Researcher: What surface does this nanobody cover on its target, kinase-associated lipoprotein B from Bacillaceae?

The target sequence, possibly one domain of the protein, is: MELSQAKYKSGIYIGNVLEVRKEENRALFQVLAVLTHPNQGDLHHPKQIDVPFFHERKALAYLEKAWVPFSTVKPYEGELPDYGSSLKAAWEAACERLRSDDSDWAVKSLQLLQEVRKEYRF

The starting nanobody is: ELQLVESGGGLVQAGGSLTVSCAASGFTSLIDIMGWSRQAPGKERELVAMITDEGEAAYADTVEGRFTISRDNAKNTLYLQMNSLKPEDTAMYYCVAVADSPDPNTGDEDDYWGQGTQVTVSG

Predicted structure:
């Protein structure tokens, strides 16, 4: 089967497209692997200094289905990685990117990524 | 291509109520979070409320208990019900959305702002 890549709320995933609704810019997508871990928090505009809350966001789970924006769907060229390995790699890459950023957003995001890790069992 | 248009602002007496609305159009399926930010004269913008597409809401301490944010995903419309209004609530109220960038190769998100709707509370 042809694999696809899609975005969902700042995360990027490899998976299968199960249904397409072009009029609504939506595709039903089943996750097989994680390419990019989603961002933590809500509005992260650099000038906002006070936010009501700043929440955790986990990556979509193996075989989880989500309606993704159809416009972000494209063919995935490459080997399908193991889900667990892909999740760990994506989480580690997100942490590394945040460590090089000294903004208040990045500091809080890194703290929340450490909390989210606890649910990933690695 | 994502556009946000606010409406419903106006002049209201202290203690009164007002509802402001925000209509989203364009690539609305990319929207993650919506919220309301306000800017009073001579002050910096402040986020007063936000809501996820699952309906989880949060509020700044200065408005909690008085303001209610809600969102109709089918109509792509955001609301802010403001009760027990005070003169300090006078501000330009902006609809804000955080949406995925259309670039499928990055996890980037973009912030979108409306033009604002003025709320003036006379005391």
């Amino acid at each position: 089967m042809e694999l696809s890549q899609a975005k969902y709320k700042s995360g990027i995933y490899i998976g299968n497209v199960l249904e397409v609704r072009k009029e609504e810019n939506r595709a039903l997508f089943q996750v097989l692997a994680v390419l990019t871990h989603p961002n933590q928090g809500d509005l992260h505009h650099p000038k906002q200094i006070d936010v009501p809350f700043f929440h955790e966001r986990k990556a979509l789970a193996y075989l989880e289905k989500a309606w993704v924006p159809f416009s972000t769907v494209k063919p995935y060229e490459g080997e399908l990685p193991d889900y667990g390995s892909s999740l760990k790699a994506a989480w580690e890459a997100a942490c590394e990117r945040l460590r090089s950023d000294d903004s208040d957003w990045a500091v809080k995001s890194l703290q929340l990524l450490q909390e989210v890790r606890k649910e990933y069992r690695f | 291509e994502l556009q946000l248009v606010e409406s419903g602002g106006g002049l209201v007496q202290a203690g009164g109520s007002l509802t402001v609305s925000c209509a989203a159009s364009g690539f609305t399926s990319l929207i993650d979070i919506m919220g309301w930010s306000r800017q009073a004269p001579g002050k910096e913008r402040e986020l007063v409320a936000m809501i996820t597409d699952e309906g989880e809401a949060a509020y700044a301490d200065t408005v909690e208990g008085r303001f209610t944010i809600s969102r109709d995903n089918a109509k792509n419309t955001l609301y802010l019900q403001m009760n027990s209004l005070k003169p300090e609530d006078t501000a330009m109220y902006y609809c804000v959305a955080v949406a995925d960038s259309p670039d499928p190769n990055t996890g980037d998100e973009d912030d979108y702002w409306g033009q604002g709707t003025q709320v003036t509370v006379s005391g």

Modeller: It covers strands and loops carrying the target's basic K7, K9, R57 and K74, along with a hydrophobic patch at L43 and F53. Numbering runs sequentially along each chain, without an antibody scheme. All structures and binding effects here are predictions and may be mistaken.

Researcher: Round one is M50→Y in CDR2, where methionine rests against target D42 and F53. Is the swap predicted to help or hurt?

Modeller: Neither, so the starting design remains the running best. Tyrosine keeps target F53 but gives up D42. Pairing aromatic rings may just offset what the flexible methionine offers.

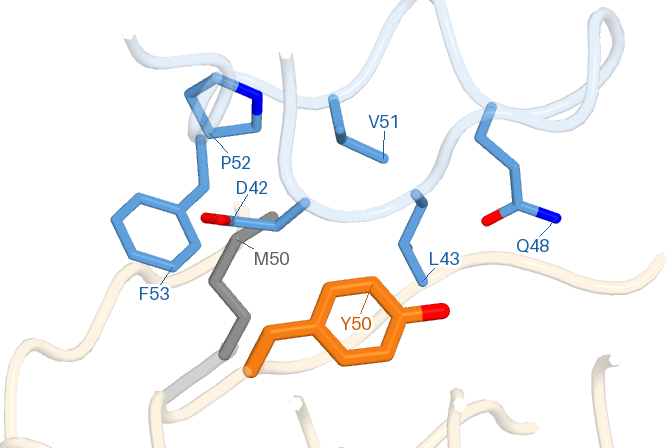
M50→Y near target D42, L43 and F53, with the old side chain gray, the new one orange and target residues blue. Only one of the repeated predictions is pictured each time, with dashes for its possible hydrogen bonds; the text goes by what most predictions agree on, which may be fewer bonds.

Researcher: Binder G107, in CDR3, only grazes target K7, S10, I12, T36 and N39. How does G107→P stack up against the running best on predicted binding?

Modeller: Ahead of it, and the swap is kept. Proline sits against target S10 and T36, and its backbone hydrogen-bonds to N39. Binder S101 also gains a hydrogen bond to target K7. The ring probably fills spare space while steadying the loop.

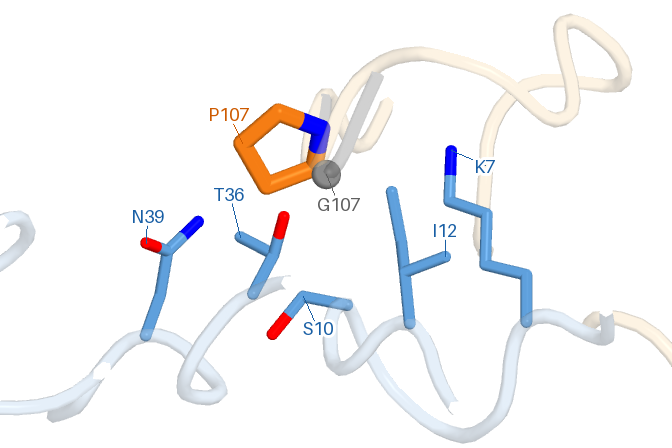
G107→P beside target S10, T36 and N39.

Researcher: Next come S101→Y and E109→Q together in CDR3. The serine hydrogen-bonds to target K7 through backbone and side chain, while the glutamate touches target S10 and forms a salt bridge with R57. Is the variant expected to keep, gain or lose binding?

Modeller: Likely to lose a great deal, so neither swap stays. No reliable bound arrangement emerges. Tyrosine may crowd the loop, and glutamine lacks the charge for a salt bridge, but their effects cannot be separated.

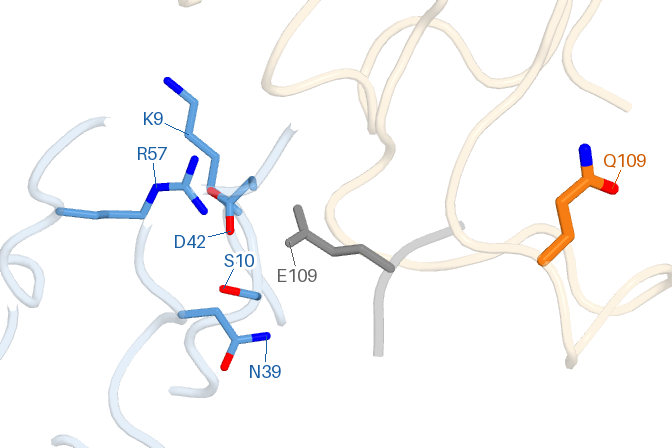
E109→Q overlaid on the earlier design's pose, near target S10 and R57.

Researcher: Binder A58, in CDR2, lies against target F53. Does the A58→S variant hold on more tightly in the model?

Modeller: Seemingly not; its predicted grip loosens sharply, and the running best stands. The variant cannot be placed with confidence. A hydroxyl makes this small side chain more polar, but there are no contacts to explain so large a drop.

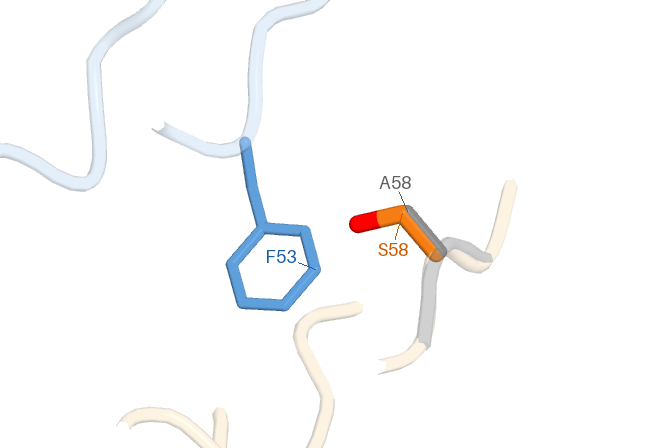
A58→S overlaid on the earlier design's pose, beside target F53.

Researcher: In CDR3, N105 hydrogen-bonds to target K74. Does N105→D help or hurt predicted binding?

Modeller: It helps, and joins P107 in the running best. Aspartate forms a salt bridge with target K74 and a hydrogen bond to Q5. It adds negative charge with almost no change of shape, which likely suits the neighbouring lysine.

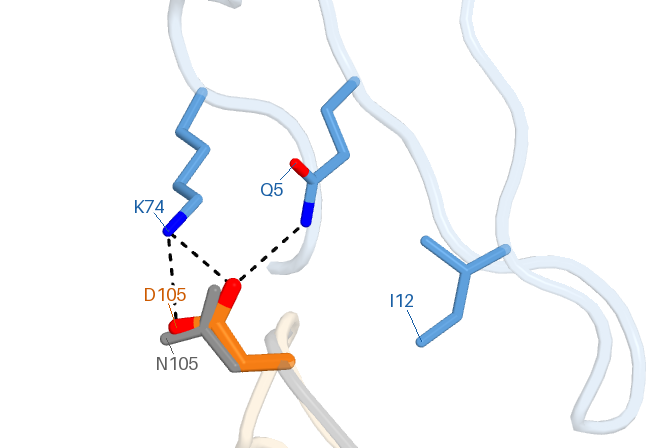
N105→D with target Q5 and K74.

Researcher: D105→L replaces that aspartate, the partner of target Q5 and K74. How does it compare with the running best?

Modeller: Far behind on predicted binding, so aspartate stays. The model finds no convincing placement. Leucine's side chain offers neither charge nor hydrogen bonding, probably leaving those polar partners unsatisfied.

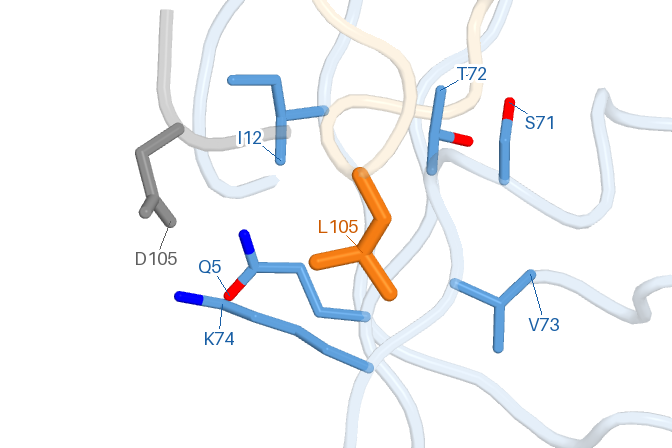
D105→L overlaid on the earlier design's pose, near target Q5, T72 and K74.

Researcher: Binder T106, also in CDR3, hydrogen-bonds through its backbone to target K7. Should we expect T106→V to keep, gain or lose binding?

Modeller: Likely to lose heavily, and threonine is retained. Valine preserves that bond, but others disappear: binder S101's side chain to target K7, binder P104's backbone to target Q5, and binder P107's backbone to target N39. Since valine is about threonine's size, the hydroxyl may be helping to hold the loop in shape.

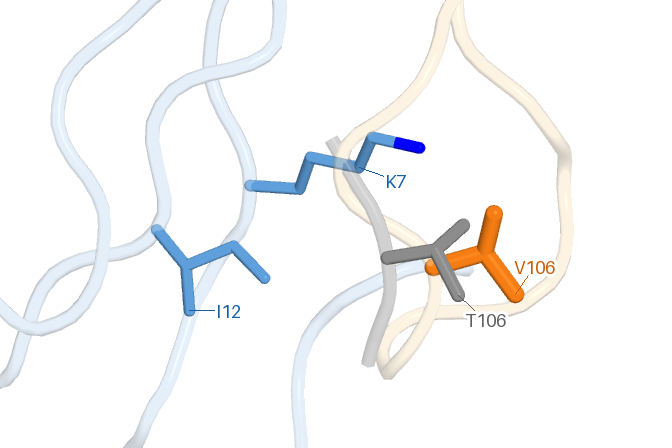
T106→V beside target K7 and I12.

Researcher: D100 in CDR3 nestles against target K7 and K9 and hydrogen-bonds to the backbone of target K9 and S10. Does D100→M give a tighter hold?

Modeller: Seemingly not; the computed grip is far looser, and the swap is dropped. Its bound position is uncertain. A short carboxylate is well suited to accepting hydrogen bonds from backbone between lysines, a job the longer, nonpolar methionine probably cannot take over.

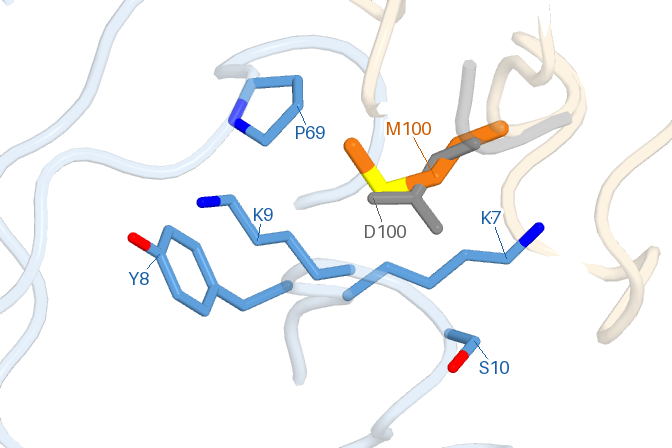
D100→M with target K7, K9 and S10.

Researcher: Back at binder D105, which bonds to target Q5 and K74, does D105→A help or hurt?

Modeller: It hurts predicted binding badly, so D105 remains. There is no trustworthy complex to inspect. With small alanine faring poorly as well as leucine, lost polar bonding is a likelier cause than bulk.

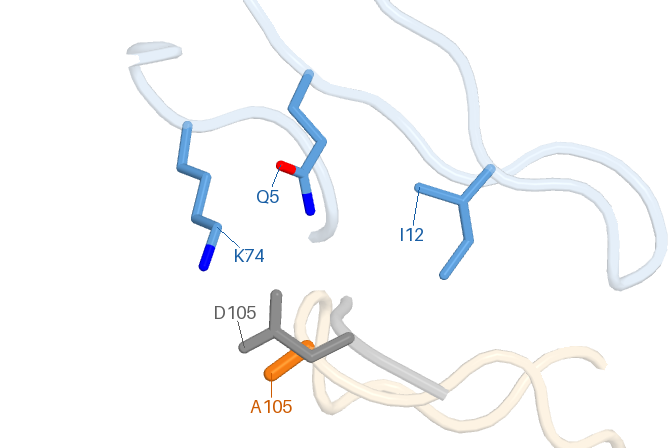
D105→A near target Q5 and K74.

Researcher: P107→G restores the binder's glycine where proline now contacts target T36 and bonds through its backbone to N39. Where does that stand against the running best?

Modeller: Behind it in the predictions, so proline stays. Glycine only skims the surface. Binder S101 loses its side-chain bond to target K7, binder D105 its bond to target Q5, and binder I33 its contact with target L43. Such scattered losses suggest that a more flexible loop seats the nanobody less well.

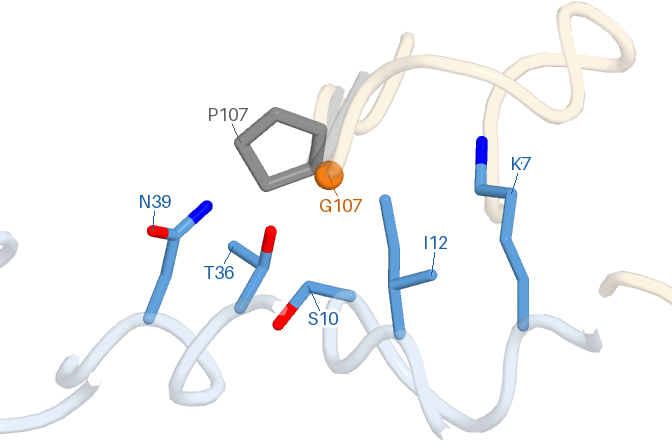
P107→G near target S10, T36 and N39.

Researcher: In CDR1, D32 leans on target K9 and forms a salt bridge with R57. Is D32→E expected to keep, gain or lose binding?

Modeller: Likely to lose a lot, and it is set aside. Glutamate keeps those contacts, yet binder S29 loses its hydrogen bond to the backbone of target N25, and binder S101 its side-chain bond to target K7. Maintaining the salt bridge with a longer side chain may nudge the binder out of position.

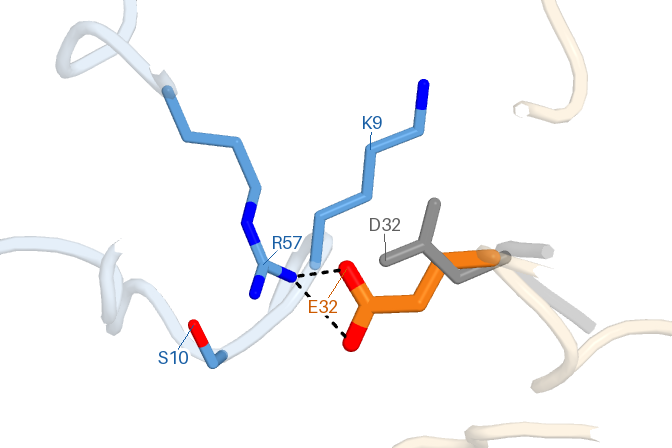
D32→E with target K9 and R57.

Researcher: This round combines A58→S in CDR2 with P102→L in CDR3. The alanine contacts target F53, and the proline just brushes target S71. Does the variant hold on more tightly?

Modeller: Seemingly yes, by prediction, and both swaps are carried forward. Serine still meets target F53, leucine still hardly reaches S71, and binder P104 gains contact with target K74. Replacing proline might let the loop settle differently, but the contacts explain little. A58→S alone fares very poorly in an earlier background and P102→L has no separate test, so neither can take the credit.

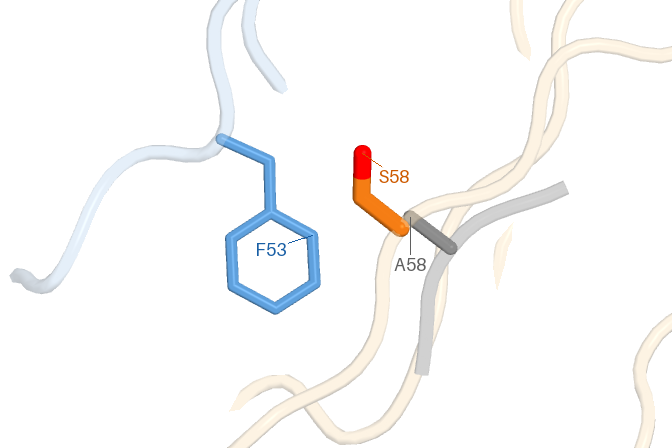
A58→S beside target F53.

Researcher: S29 in CDR1 hydrogen-bonds to the backbone and side chain of target N25. Does S29→R help or hurt?

Modeller: It is predicted to hurt severely, so serine is kept. The variant has no dependable fit on the target. Arginine is probably too long for those close bonds, and its charge may be unwelcome near target R26.

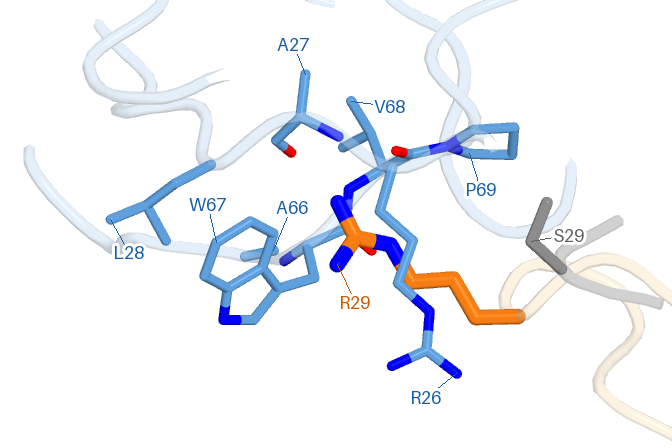
S29→R overlaid on the earlier design's pose, near target R26, W67 and P69.

Researcher: D32→F puts an aromatic ring where the binder's aspartate touches target K9 and pairs with R57. How does it measure up to the running best?

Modeller: Ahead on modelled binding, and it becomes the running best. Phenylalanine lies against target K9 and R57. Binder E109 gains hydrogen bonds to target S10 and H44 and presses against that histidine, while binder I33 loses target L43. Lysine and arginine have long carbon stems and charged ends that can both favor an aromatic face, which may outweigh the lost salt bridge.

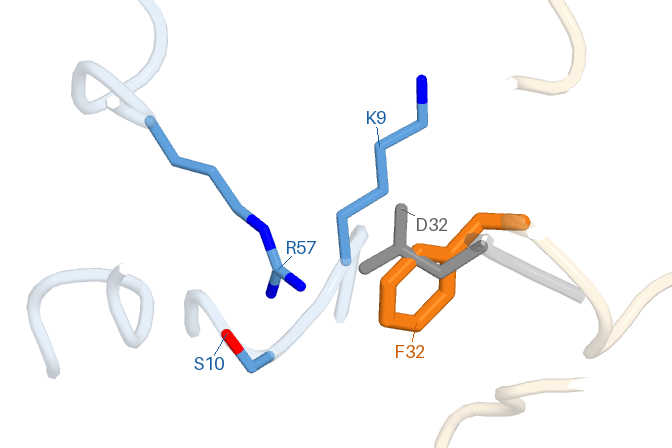
D32→F with target K9, S10 and R57.

Researcher: In this background, binder P107 rests on target S10 and T36, with its backbone bonded to N39. Would P107→G be expected to keep, gain or lose binding here?

Modeller: Likely to lose by a wide margin, so proline remains. Glycine keeps the backbone bond but loses the packing, and binder E109 loses its hydrogen bond to target H44. That again points to the ring's shape and stiffness as the useful features.

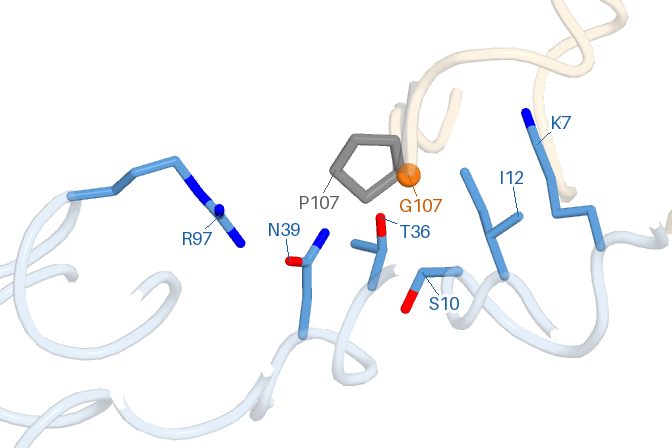
P107→G beside target S10, T36 and N39.

Researcher: F32→W enlarges the binder ring that lies against target K9 and R57. Does this variant grip more tightly?

Modeller: Seemingly not; its predicted hold weakens greatly, and phenylalanine stays. No clear binding arrangement is found. Tryptophan may simply be too large, which, alongside the glutamate result, suggests a site sensitive to exact shape.

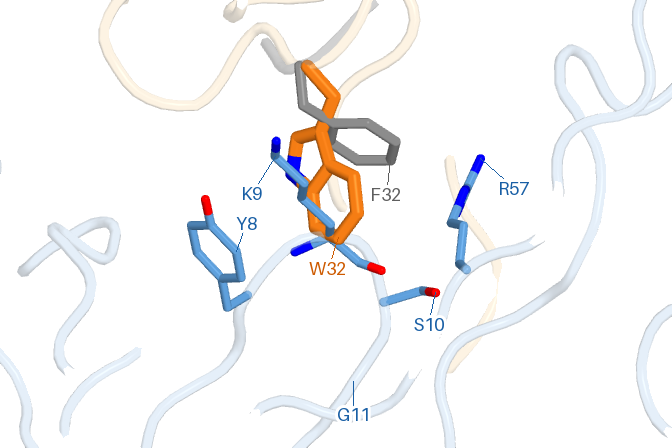
F32→W overlaid on the earlier design's pose, near target K9, S10 and R57.

Researcher: Which design comes out best overall?

Modeller: The one carrying D32→F, A58→S, P102→L, N105→D and G107→P. Its predicted binding is far better than the starting design's, though confidence in its interface is only moderate.

Its sequence is: ELQLVESGGGLVQAGGSLTVSCAASGFTSLIFIMGWSRQAPGKERELVAMITDEGEASYADTVEGRFTISRDNAKNTLYLQMNSLKPEDTAMYYCVAVADSLDPDTPDEDDYWGQGTQVTVSG

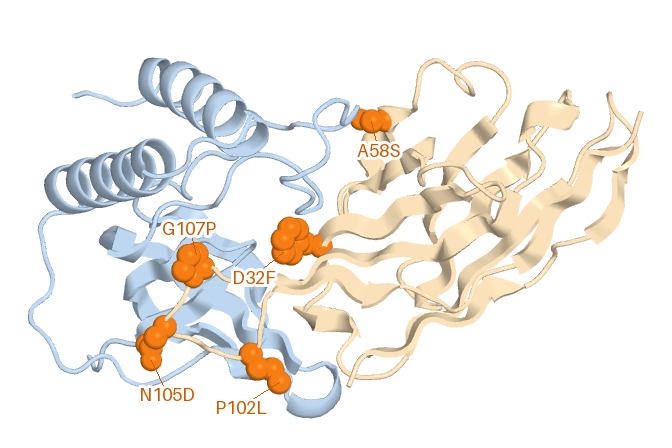
The whole final complex, with the target pale blue, the binder pale orange and side chains that differ from the start as orange spheres.

Researcher: What does this target want from a binder?

Modeller: The predictions favor a well-shaped CDR3 whose backbone hydrogen-bonds to target Q5, K7 and N39. Within it, they favor aspartate at 100 for the backbone of target K9 and S10, aspartate at 105 for target Q5 and K74, threonine at 106, and proline at 107 against target S10 and T36. Binder S101 and E109 add polar bonds, although they are tested only as a pair.

In CDR1, the predictions favor a small hydrogen-bonding residue at 29 facing target N25, and phenylalanine at 32 against target K9 and R57. Binder L47, M50 and V98 cover the target's L43 and F53 patch, with tyrosine tolerated at 50. Binder S58 hydrogen-bonds to target H55 in the final model, but is supported only in company with binder L102.

On the binder, the choices to avoid are nonpolar replacements at 100 and 105, valine at 106, glycine at 107, arginine at 29, and glutamate or tryptophan at 32. Even on this basic surface, the predictions favor negative charge only where the side chain also fits.